# Mutations in a minibinder against a Ruoffia thioredoxin

A helical surface that mixes acidic, basic and nonpolar side chains poses a chemical problem: a binder must cover the nonpolar atoms without leaving nearby charges cut off from both water and a partner. The site examined here, on the thiol reductase thioredoxin from Ruoffia, was such a surface. All structures and effects on binding were computed predictions, not measurements.

Target sequence: MTAEENVFLEIVQDFTELSPTEADELLSNEEGTIVFIGRPTCPYCRKFAPKLHKVSTEHKVQVNFVNSEHPDYTDELKDFREKYGVPTVPGILYADGNDVKVRCDSSMTEEEIASFVEAS

Starting binder sequence: SKFRVIENALRQLEKTPRLRRKVEEARRILREKGEEGARELRAAIFALYYDIESDLDIEALFEMIRVLRSQ

Backbone model:
């Protein structure tokens, strides 16, 4: 495993890892739920994750993580990504109380991420 | 101690001028919060990763990551 993948894995250890089904339940039922979906083997995910971690740390918000290459959840991942419209990773999802917002854009700044999850 | 490991790694990293601003941020966190600022220090350390280009600096980064996990 490369150093870049190991840094990603260290970052997501500070998040709460969920199955796709658990993430779906929280997004559907709990206002304020934040889900990051990505994988350590994706260069764009590795660029996004440190920015999300800094936002989470500075604003004291909990982030849930779904591993998009988890071998045990292939069908559940497919269903989750179809349900919420997650065509690429990294993806960030936020339940704002009315809808679940989704953005798949590794170039988001820390300020854009904070705004997206209403942590400003 | 974990503090000594972190300080030694930061000394190695600051030898690279491009890294100095982010090293100073990490030092500020360590000075203000000590070892109890582990989460904030981890965030600062992960931000350093973007700018590292040498194996010696990568090794220093991972030394800090390892000891901060054990808190």
């Amino acid at each position: 495993m490369t150093a870049e993948e190991n840094v990603f894995l260290e970052i997501v250890q500070d998040f709460t890892e969920l199955s796709p089904t658990e993430a779906d339940e929280l997004l559907s039922n709990e206002e304020g739920t934040i889900v990051f979906i990505g994988r350590p083997t994706c260069p764009y995910c590795r660029k996004f994750a440190p920015k999300l971690h800094k936002v989470s740390t500075e604003h004291k918000v909990q982030v849930n993580f779904v591993n998009s290459e988890h071998p045990d959840y292939t069908d559940e991942l497919k269903d989750f990504r179809e349900k919420y419209g997650v065509p690429t990773v990294p993806g960030i999802l936020y339940a704002d109380g009315n809808d679940v917002k989704v953005r798949c854009d590794s170039s988001m700044t820390e300020e854009e991420i904070a705004s997206f999850v209403e942590a400003s | 101690s974990k503090f000594r490991v972190i300080e030694n790694a930061l000394r190695q990293l600051e030898k690279t001028p491009r890294l100095r601003r982010k090293v100073e941020e990490a030092r500020r966190i360590l000075r203000e919060k000590g070892e109890e600022g582990a989460r904030e220090l981890r965030a600062a350390i992960f931000a350093l990763y973007y700018d590292i280009e040498s194996d010696l600096d990568i090794e220093a980064l991972f030394e800090m990551i390892r000891v901060l996990r054990s808190q």

The starting minibinder met the target through its third and fourth helices. Each variant was made from the best design so far and compared with it. Below, target residues are identified as such, and all others belong to the binder.

## Leucine 56 to glutamate, isoleucine 58 to leucine

The model indicated that these mutations strengthened the interface. In helix 4, Ile58 had only grazed target Ala3, whereas Leu58 rested against it, perhaps because leucine branches farther from the backbone. Position 56 made no lasting contact in either form, and Tyr50 lost its hydrogen bond to the backbone of target Lys47. Both mutations were kept.

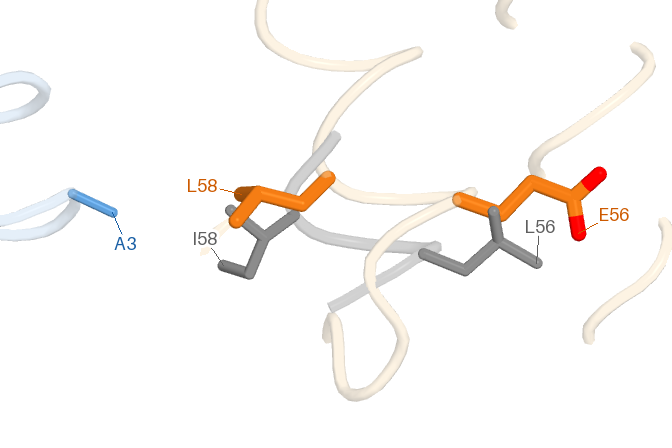
Isoleucine 58 to leucine and leucine 56 to glutamate are shown with target Ala3, with old side chains gray, new ones orange and target residues blue. Here and below, any dashes link polar atoms that lie close in one sampled model; a bond that most other predictions lack is treated as absent in the text.

## Glutamate 40 to arginine, arginine 42 to leucine

With these helix 3 mutations in place, the target was predicted to be engaged less well. Arg42 had formed salt bridges with target Glu10 and Asp14 and a hydrogen bond to the former's backbone, none of which leucine could supply. Arg40 also touched target Thr57 less than Glu40 had. New salt bridges, from Glu25 to target Lys54 and from Arg69 to target Asp14, apparently did not compensate, and the pair was dropped.

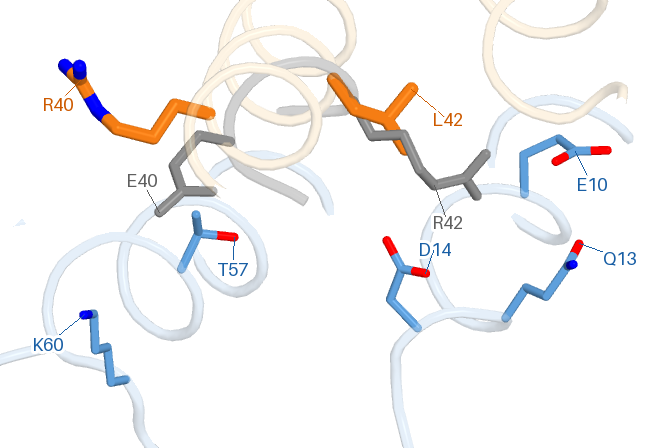
Arginine 42 to leucine and glutamate 40 to arginine are shown with target Glu10, Asp14 and Thr57.

## Arginine 18 to lysine, tyrosine 50 to valine, phenylalanine 62 to tryptophan

Under these mutations, the interface was expected to become stronger. In helix 4, Phe62 had covered target Ala3, Asn6 and Val7, while the larger Trp62 lay across target Asn6, Val7 and Glu10. Val50 stayed against target Pro50 but lacked the hydrogen bond that tyrosine had by then made to the backbone of target Arg46. Position 18 lay outside the interface. All three were carried forward, their separate contributions unresolved.

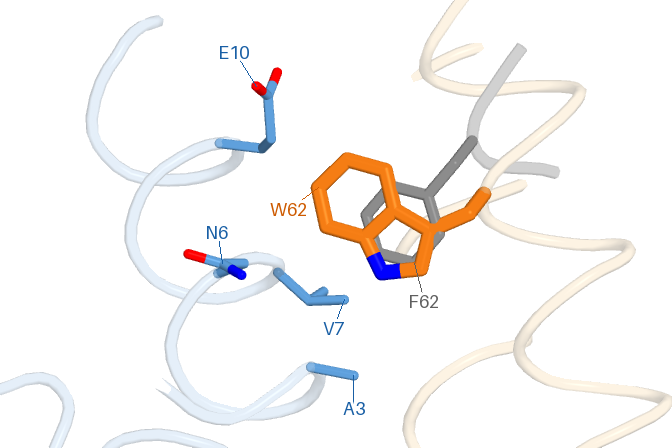
Phenylalanine 62 to tryptophan is shown with target Ala3, Asn6, Val7 and Glu10.

## Alanine 47 to leucine, aspartate 57 to glutamate

In predicted binding, this variant was improved. Ala47 in helix 3 had scarcely reached target Pro50, but leucine nestled among target Pro50, Lys51, Lys54 and Glu110. The proline ring and the carbon stems of these charged residues plausibly offered it a nonpolar seat. Ala43 also met target Lys54, and Tyr49 gained a hydrogen bond to target Arg46. Position 57 made no persistent contact, and both mutations were retained.

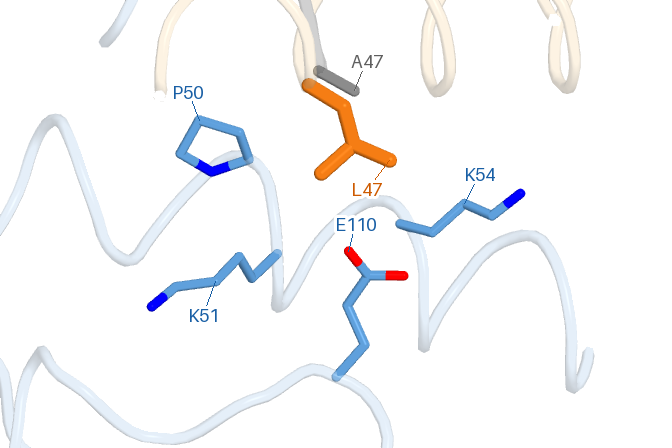
Alanine 47 to leucine is shown with target Pro50, Lys51, Lys54 and Glu110.

## Valine 50 to tyrosine, isoleucine 65 to asparagine

These mutations probably impaired binding severely, according to the model, and were discarded. Val50 had contacted target Lys47 and Pro50, and Ile65 had lain against target Val7 and Glu10. The variant could not be placed reliably, so its contacts were unknown. A polar asparagine may have been a poor substitute for the nonpolar isoleucine.

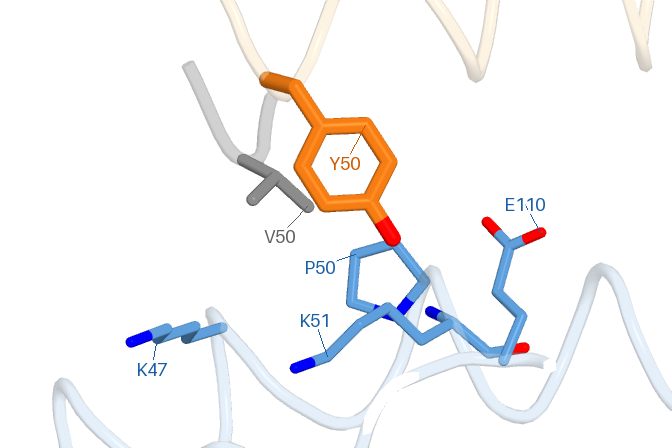
Valine 50 to tyrosine is shown with target Lys47, Pro50, Lys51 and Glu110.

## Alanine 43 to glutamine, tyrosine 49 to aspartate, arginine 69 to tyrosine

Modelled with the target, this variant seemed a much weaker binder and was not kept. No dependable arrangement emerged. Previously, Ala43 had fitted against target Lys54 and Thr57, Tyr49 had covered target Glu4, Val7 and Arg46, and Arg69 had paired with target Glu10. Crowding, loss of aromatic surface or loss of the salt bridge could each have contributed.

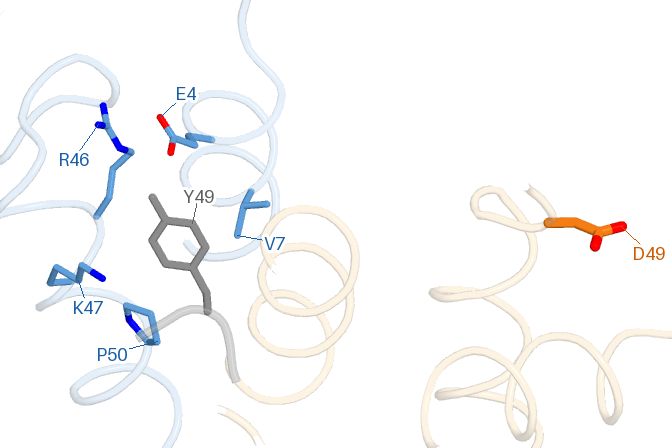
Tyrosine 49 to aspartate is shown with target Glu4, Val7 and Arg46, with the variant superimposed on the earlier design's pose.

## Alanine 44 to leucine, valine 50 to tyrosine, tryptophan 62 to glutamate

The model indicated that these mutations greatly weakened the interface, and none was retained. Glu62 merely brushed target Ala3, giving up tryptophan's broad contact and adding negative charge near an acidic helix. Tyr50 touched target Pro50 and hydrogen-bonded to the backbone of target Arg46, but Leu47 lost target Lys51 and Glu110. Position 44 stayed off the target, making the other two mutations likelier causes.

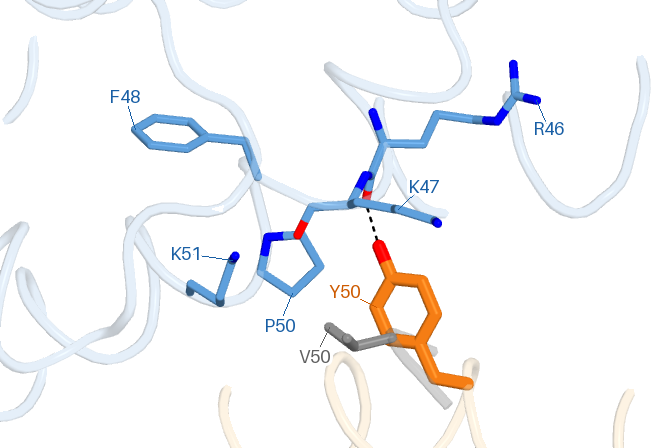
Valine 50 to tyrosine is shown with target Arg46, Lys47 and Pro50.

## Valine 50 to leucine, valine 67 to alanine

With this pair in place, predicted engagement was better than for the best design so far. Val50 had touched target Pro50 and made a backbone hydrogen bond to target Lys47, whereas Leu50 laid its side chain against both. The longer reach may have outweighed the loss of Tyr49's hydrogen bond to target Arg46 and Ile65's contact with target Val7. Position 67 made no lasting contact. Both mutations were carried forward.

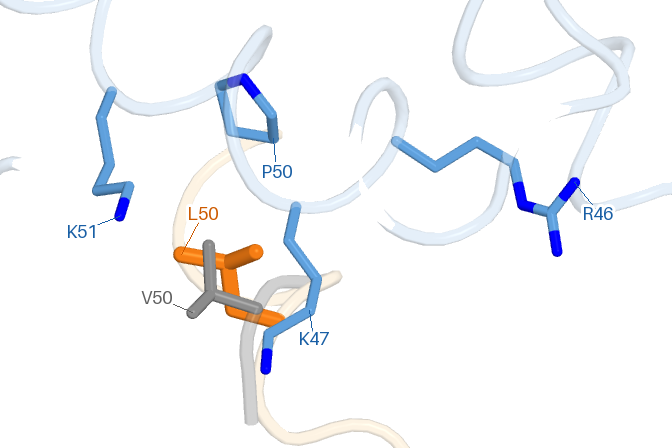
Valine 50 to leucine is shown with target Arg46, Lys47, Pro50 and Lys51.

## Arginine 39 to tyrosine, phenylalanine 46 to tryptophan, arginine 69 to lysine

Under these mutations, the computed interface became much weaker, and they were dropped. Tyr39 retained contact with target Thr57 but lost arginine's polar bonds, while Lys69 still paired with target Glu10. Compared with phenylalanine, Trp46 gained target Val7 and lost target Pro50. Neighbouring Arg42 lost its bonds to target Glu10, suggesting that the larger ring disturbed the centre of the interface.

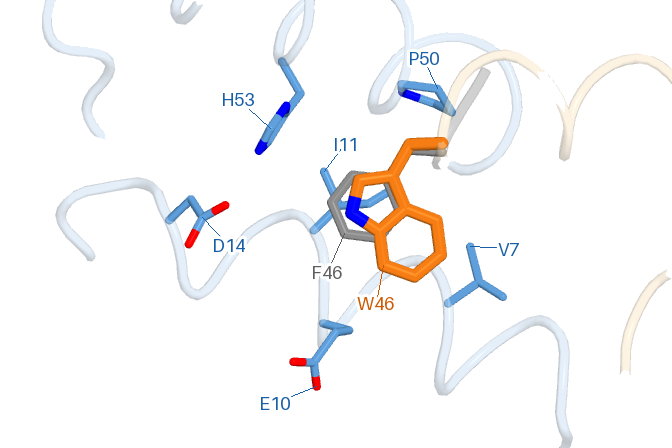
Phenylalanine 46 to tryptophan is shown with target Val7, Glu10, Ile11, Pro50 and His53.

## Arginine 39 to glutamate, arginine 69 to lysine

In predicted binding, this variant was essentially unchanged, and it was not adopted. Glu39 gave up a salt bridge to target Asp14 and hydrogen bonds to target His53, Ser56 and Thr57, while Lys69 preserved the pairing with target Glu10. Arg39's bonds may have been worth little because water competed for them. This also pointed toward Trp46 as the preceding variant's liability, although Tyr39 was not excluded.

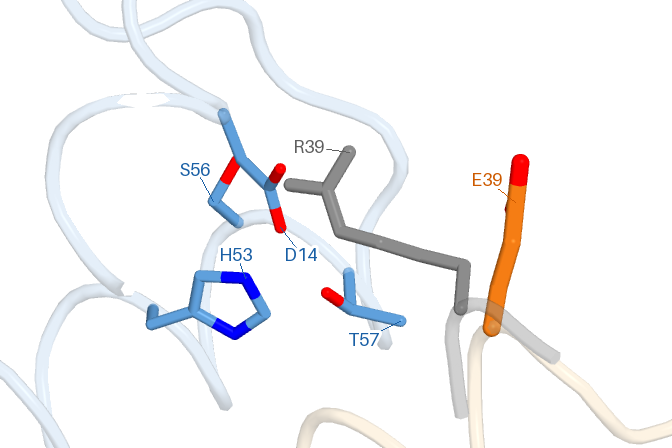
Arginine 39 to glutamate is shown with target Asp14, His53, Ser56 and Thr57.

## Phenylalanine 46 to isoleucine, leucine 47 to glutamine

These mutations were predicted to impair binding greatly and were discarded. Phe46 had spanned target Glu10, Ile11, Pro50 and His53, of which isoleucine reached only Ile11. Gln47 hydrogen-bonded to the backbone of target Pro50 and still touched target Lys54, but lost leucine's other packing. One polar bond apparently could not replace so much nonpolar contact.

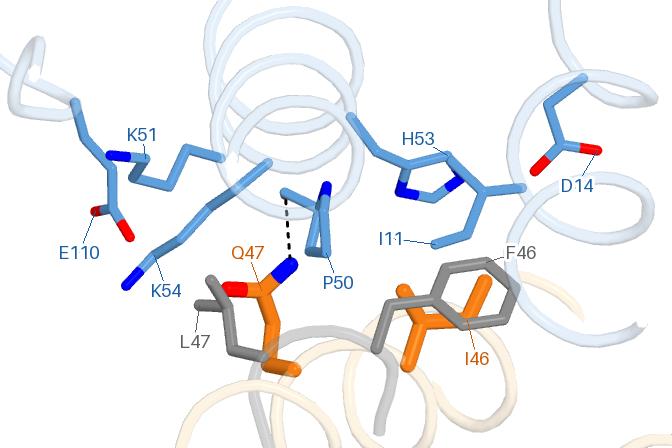
Phenylalanine 46 to isoleucine and leucine 47 to glutamine are shown with target Ile11, Pro50, His53 and Lys54.

## Leucine 50 to tryptophan, leucine 61 to methionine

In the modelled complex, this variant appeared to bind much more weakly, and it was set aside. Trp50 kept target Lys47 but lost target Pro50, and Leu47 parted from target Glu110. Met61 made fuller contact with target Val7 than leucine had. An aromatic ring may have been too bulky at position 50, consistent with the tyrosine variants, though none isolated that effect.

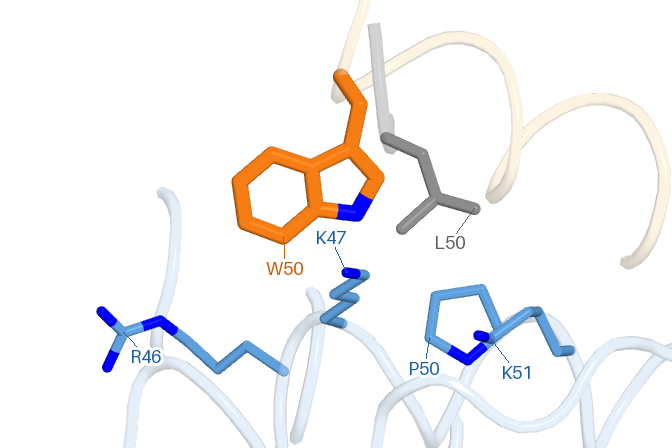
Leucine 50 to tryptophan is shown with target Arg46, Lys47, Pro50 and Lys51.

## Arginine 42 to methionine, phenylalanine 46 to leucine, leucine 61 to phenylalanine

The model indicated a greatly weakened interface for these mutations, which were not kept. Uncharged Met42 could not form arginine's salt bridges with target Glu10 and Asp14, and Leu46 retained only target Ile11 and His53. Phe61 settled against target Val7 and Arg69 reached target Asp14, but these gains seemingly fell short of the losses along helix 3.

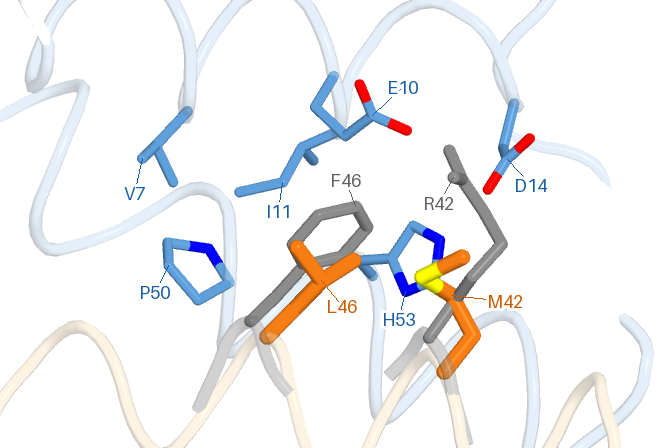
Phenylalanine 46 to leucine and arginine 42 to methionine are shown with target Glu10, Ile11, Asp14 and His53.

## Leucine 47 to alanine, leucine 50 to valine

With these reversions in place, the target was predicted to be engaged less well. Ala47 made no lasting contact where leucine had fitted, Val50 reached only target Pro50, and Ala43 lost target Lys54. Because nothing else was mutated, this supported the joint value of the two leucines, which stayed in the design.

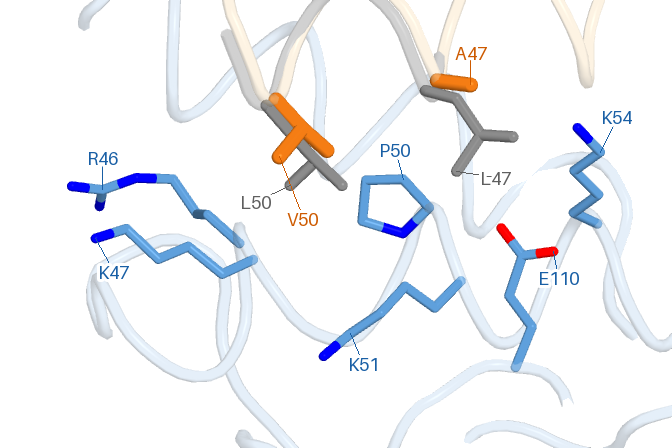
Leucine 50 to valine and leucine 47 to alanine are shown with target Lys47, Pro50, Lys51, Lys54 and Glu110.

## Leucine 47 to alanine, leucine 50 to valine, tryptophan 62 to phenylalanine

Under these reversions, the interface was expected to become weaker, and they were dropped. Positions 47 and 50 again lost packing. Trp62 had covered target Asn6, Val7 and Glu10 and hydrogen-bonded to the backbone of target Ala3, whereas Phe62 met only target Asn6. Since the other two reversions were already unfavourable, tryptophan's own contribution remained uncertain.

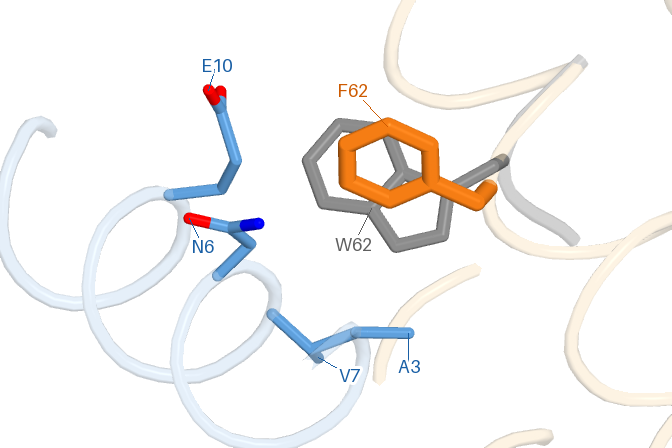
Tryptophan 62 to phenylalanine is shown with target Ala3, Asn6, Val7 and Glu10.

## Arginine 42 to valine, isoleucine 65 to proline

Predicted binding was severely impaired in this variant, which had no reliable placement and was discarded. Both original residues had contacted target Glu10. Valine could not reproduce arginine's salt bridges, and proline, which lacks a backbone amide hydrogen, may have disrupted helix 4.

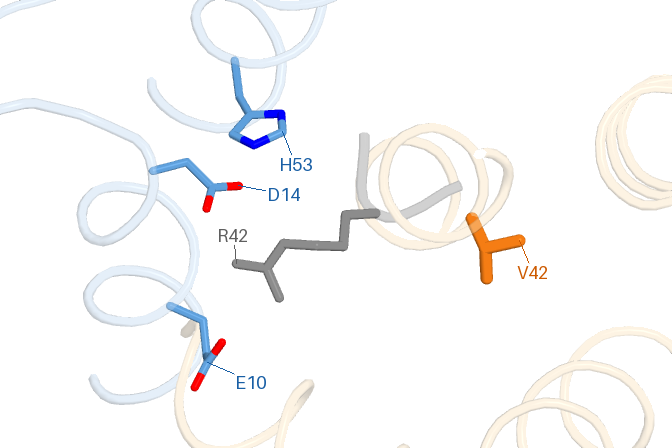
Arginine 42 to valine is shown with target Glu10, Asp14 and His53, with the variant superimposed on the earlier design's pose.

## Arginine 39 to asparagine, alanine 43 to histidine, isoleucine 65 to valine

By the model's estimate, these mutations probably impaired binding greatly, and none was kept. The complex was too uncertain to reveal new contacts. Since position 39 had tolerated glutamate, likelier causes were His43 crowding target Lys54 and Thr57, where alanine had fitted, or the shorter Val65 providing less packing near target Glu10.

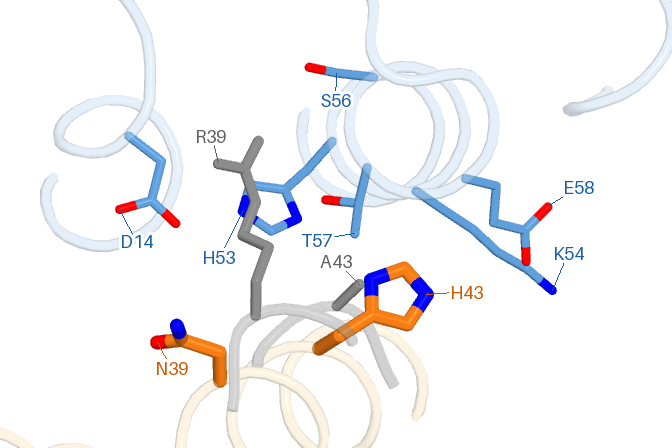
Arginine 39 to asparagine and alanine 43 to histidine are shown with target Asp14, His53, Lys54 and Thr57.

## Arginine 39 to threonine, leucine 47 to methionine

Modelled in complex, this variant seemed about equal as a binder and was not adopted. Met47 touched the same target residues as leucine, namely Pro50, Lys51, Lys54 and Glu110, as suited a nonpolar side chain of similar size. Thr39 only grazed target Thr57, again suggesting that arginine's polar bonds there were dispensable.

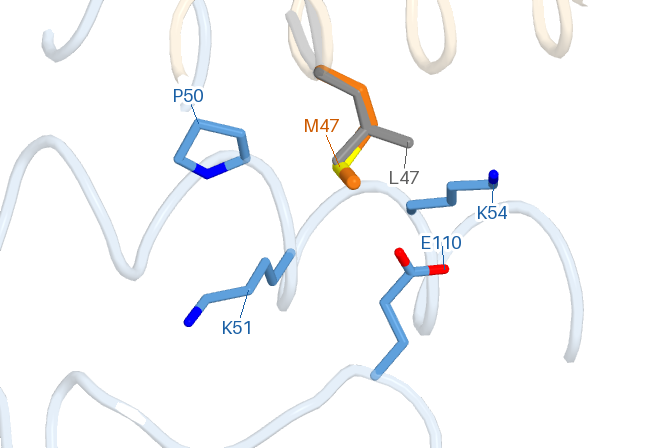
Leucine 47 to methionine is shown with target Pro50, Lys51, Lys54 and Glu110.

## The final design and the target's preferences

The best design overall was the variant that introduced valine 50 to leucine and valine 67 to alanine. It also carried Lys18, Leu47, Glu56, Glu57, Leu58 and Trp62 from earlier mutations. Its interface was modelled with confidence, and its predicted binding was far better than that of the starting design.

Final binder sequence: SKFRVIENALRQLEKTPKLRRKVEEARRILREKGEEGARELRAAIFLLYLDIESDEELEALWEMIRALRSQ

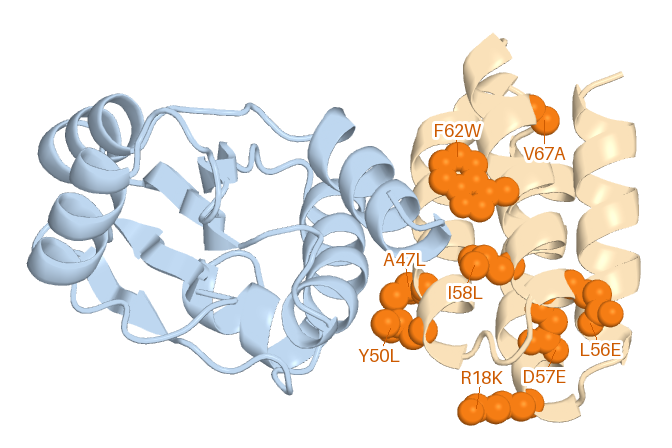
The whole final complex is shown with the target pale blue, the binder pale orange and the side chains that differ from the start as orange spheres.

The predictions favoured nonpolar packing along helix 3, bordered by positive charge. Phenylalanine suited position 46, against target Ile11 and His53. Leucine or methionine suited position 47, between target Pro50 and the nearby lysine stems, and leucine suited position 50, across target Lys47 and Pro50. Arg42 paired with target Glu10 and Asp14, and every variant lacking it fared worse. The favoured designs also kept a small Ala43 and an aromatic Tyr49.

On helix 4, the predictions favoured Leu58, Trp62 and Ile65 along the target stretch from Ala3 to Glu10, with arginine or lysine at position 69. Position 39, on helix 3, tolerated glutamate and threonine despite arginine's extensive contacts.

The predictions argued against resizing Phe46, bulk at position 43, aromatic rings at 50, shortening both Leu47 and Leu50, acidic residues at 49 or 62, and asparagine, proline or valine at 65. Every variant combined mutations, so these preferences for individual positions remained inferences.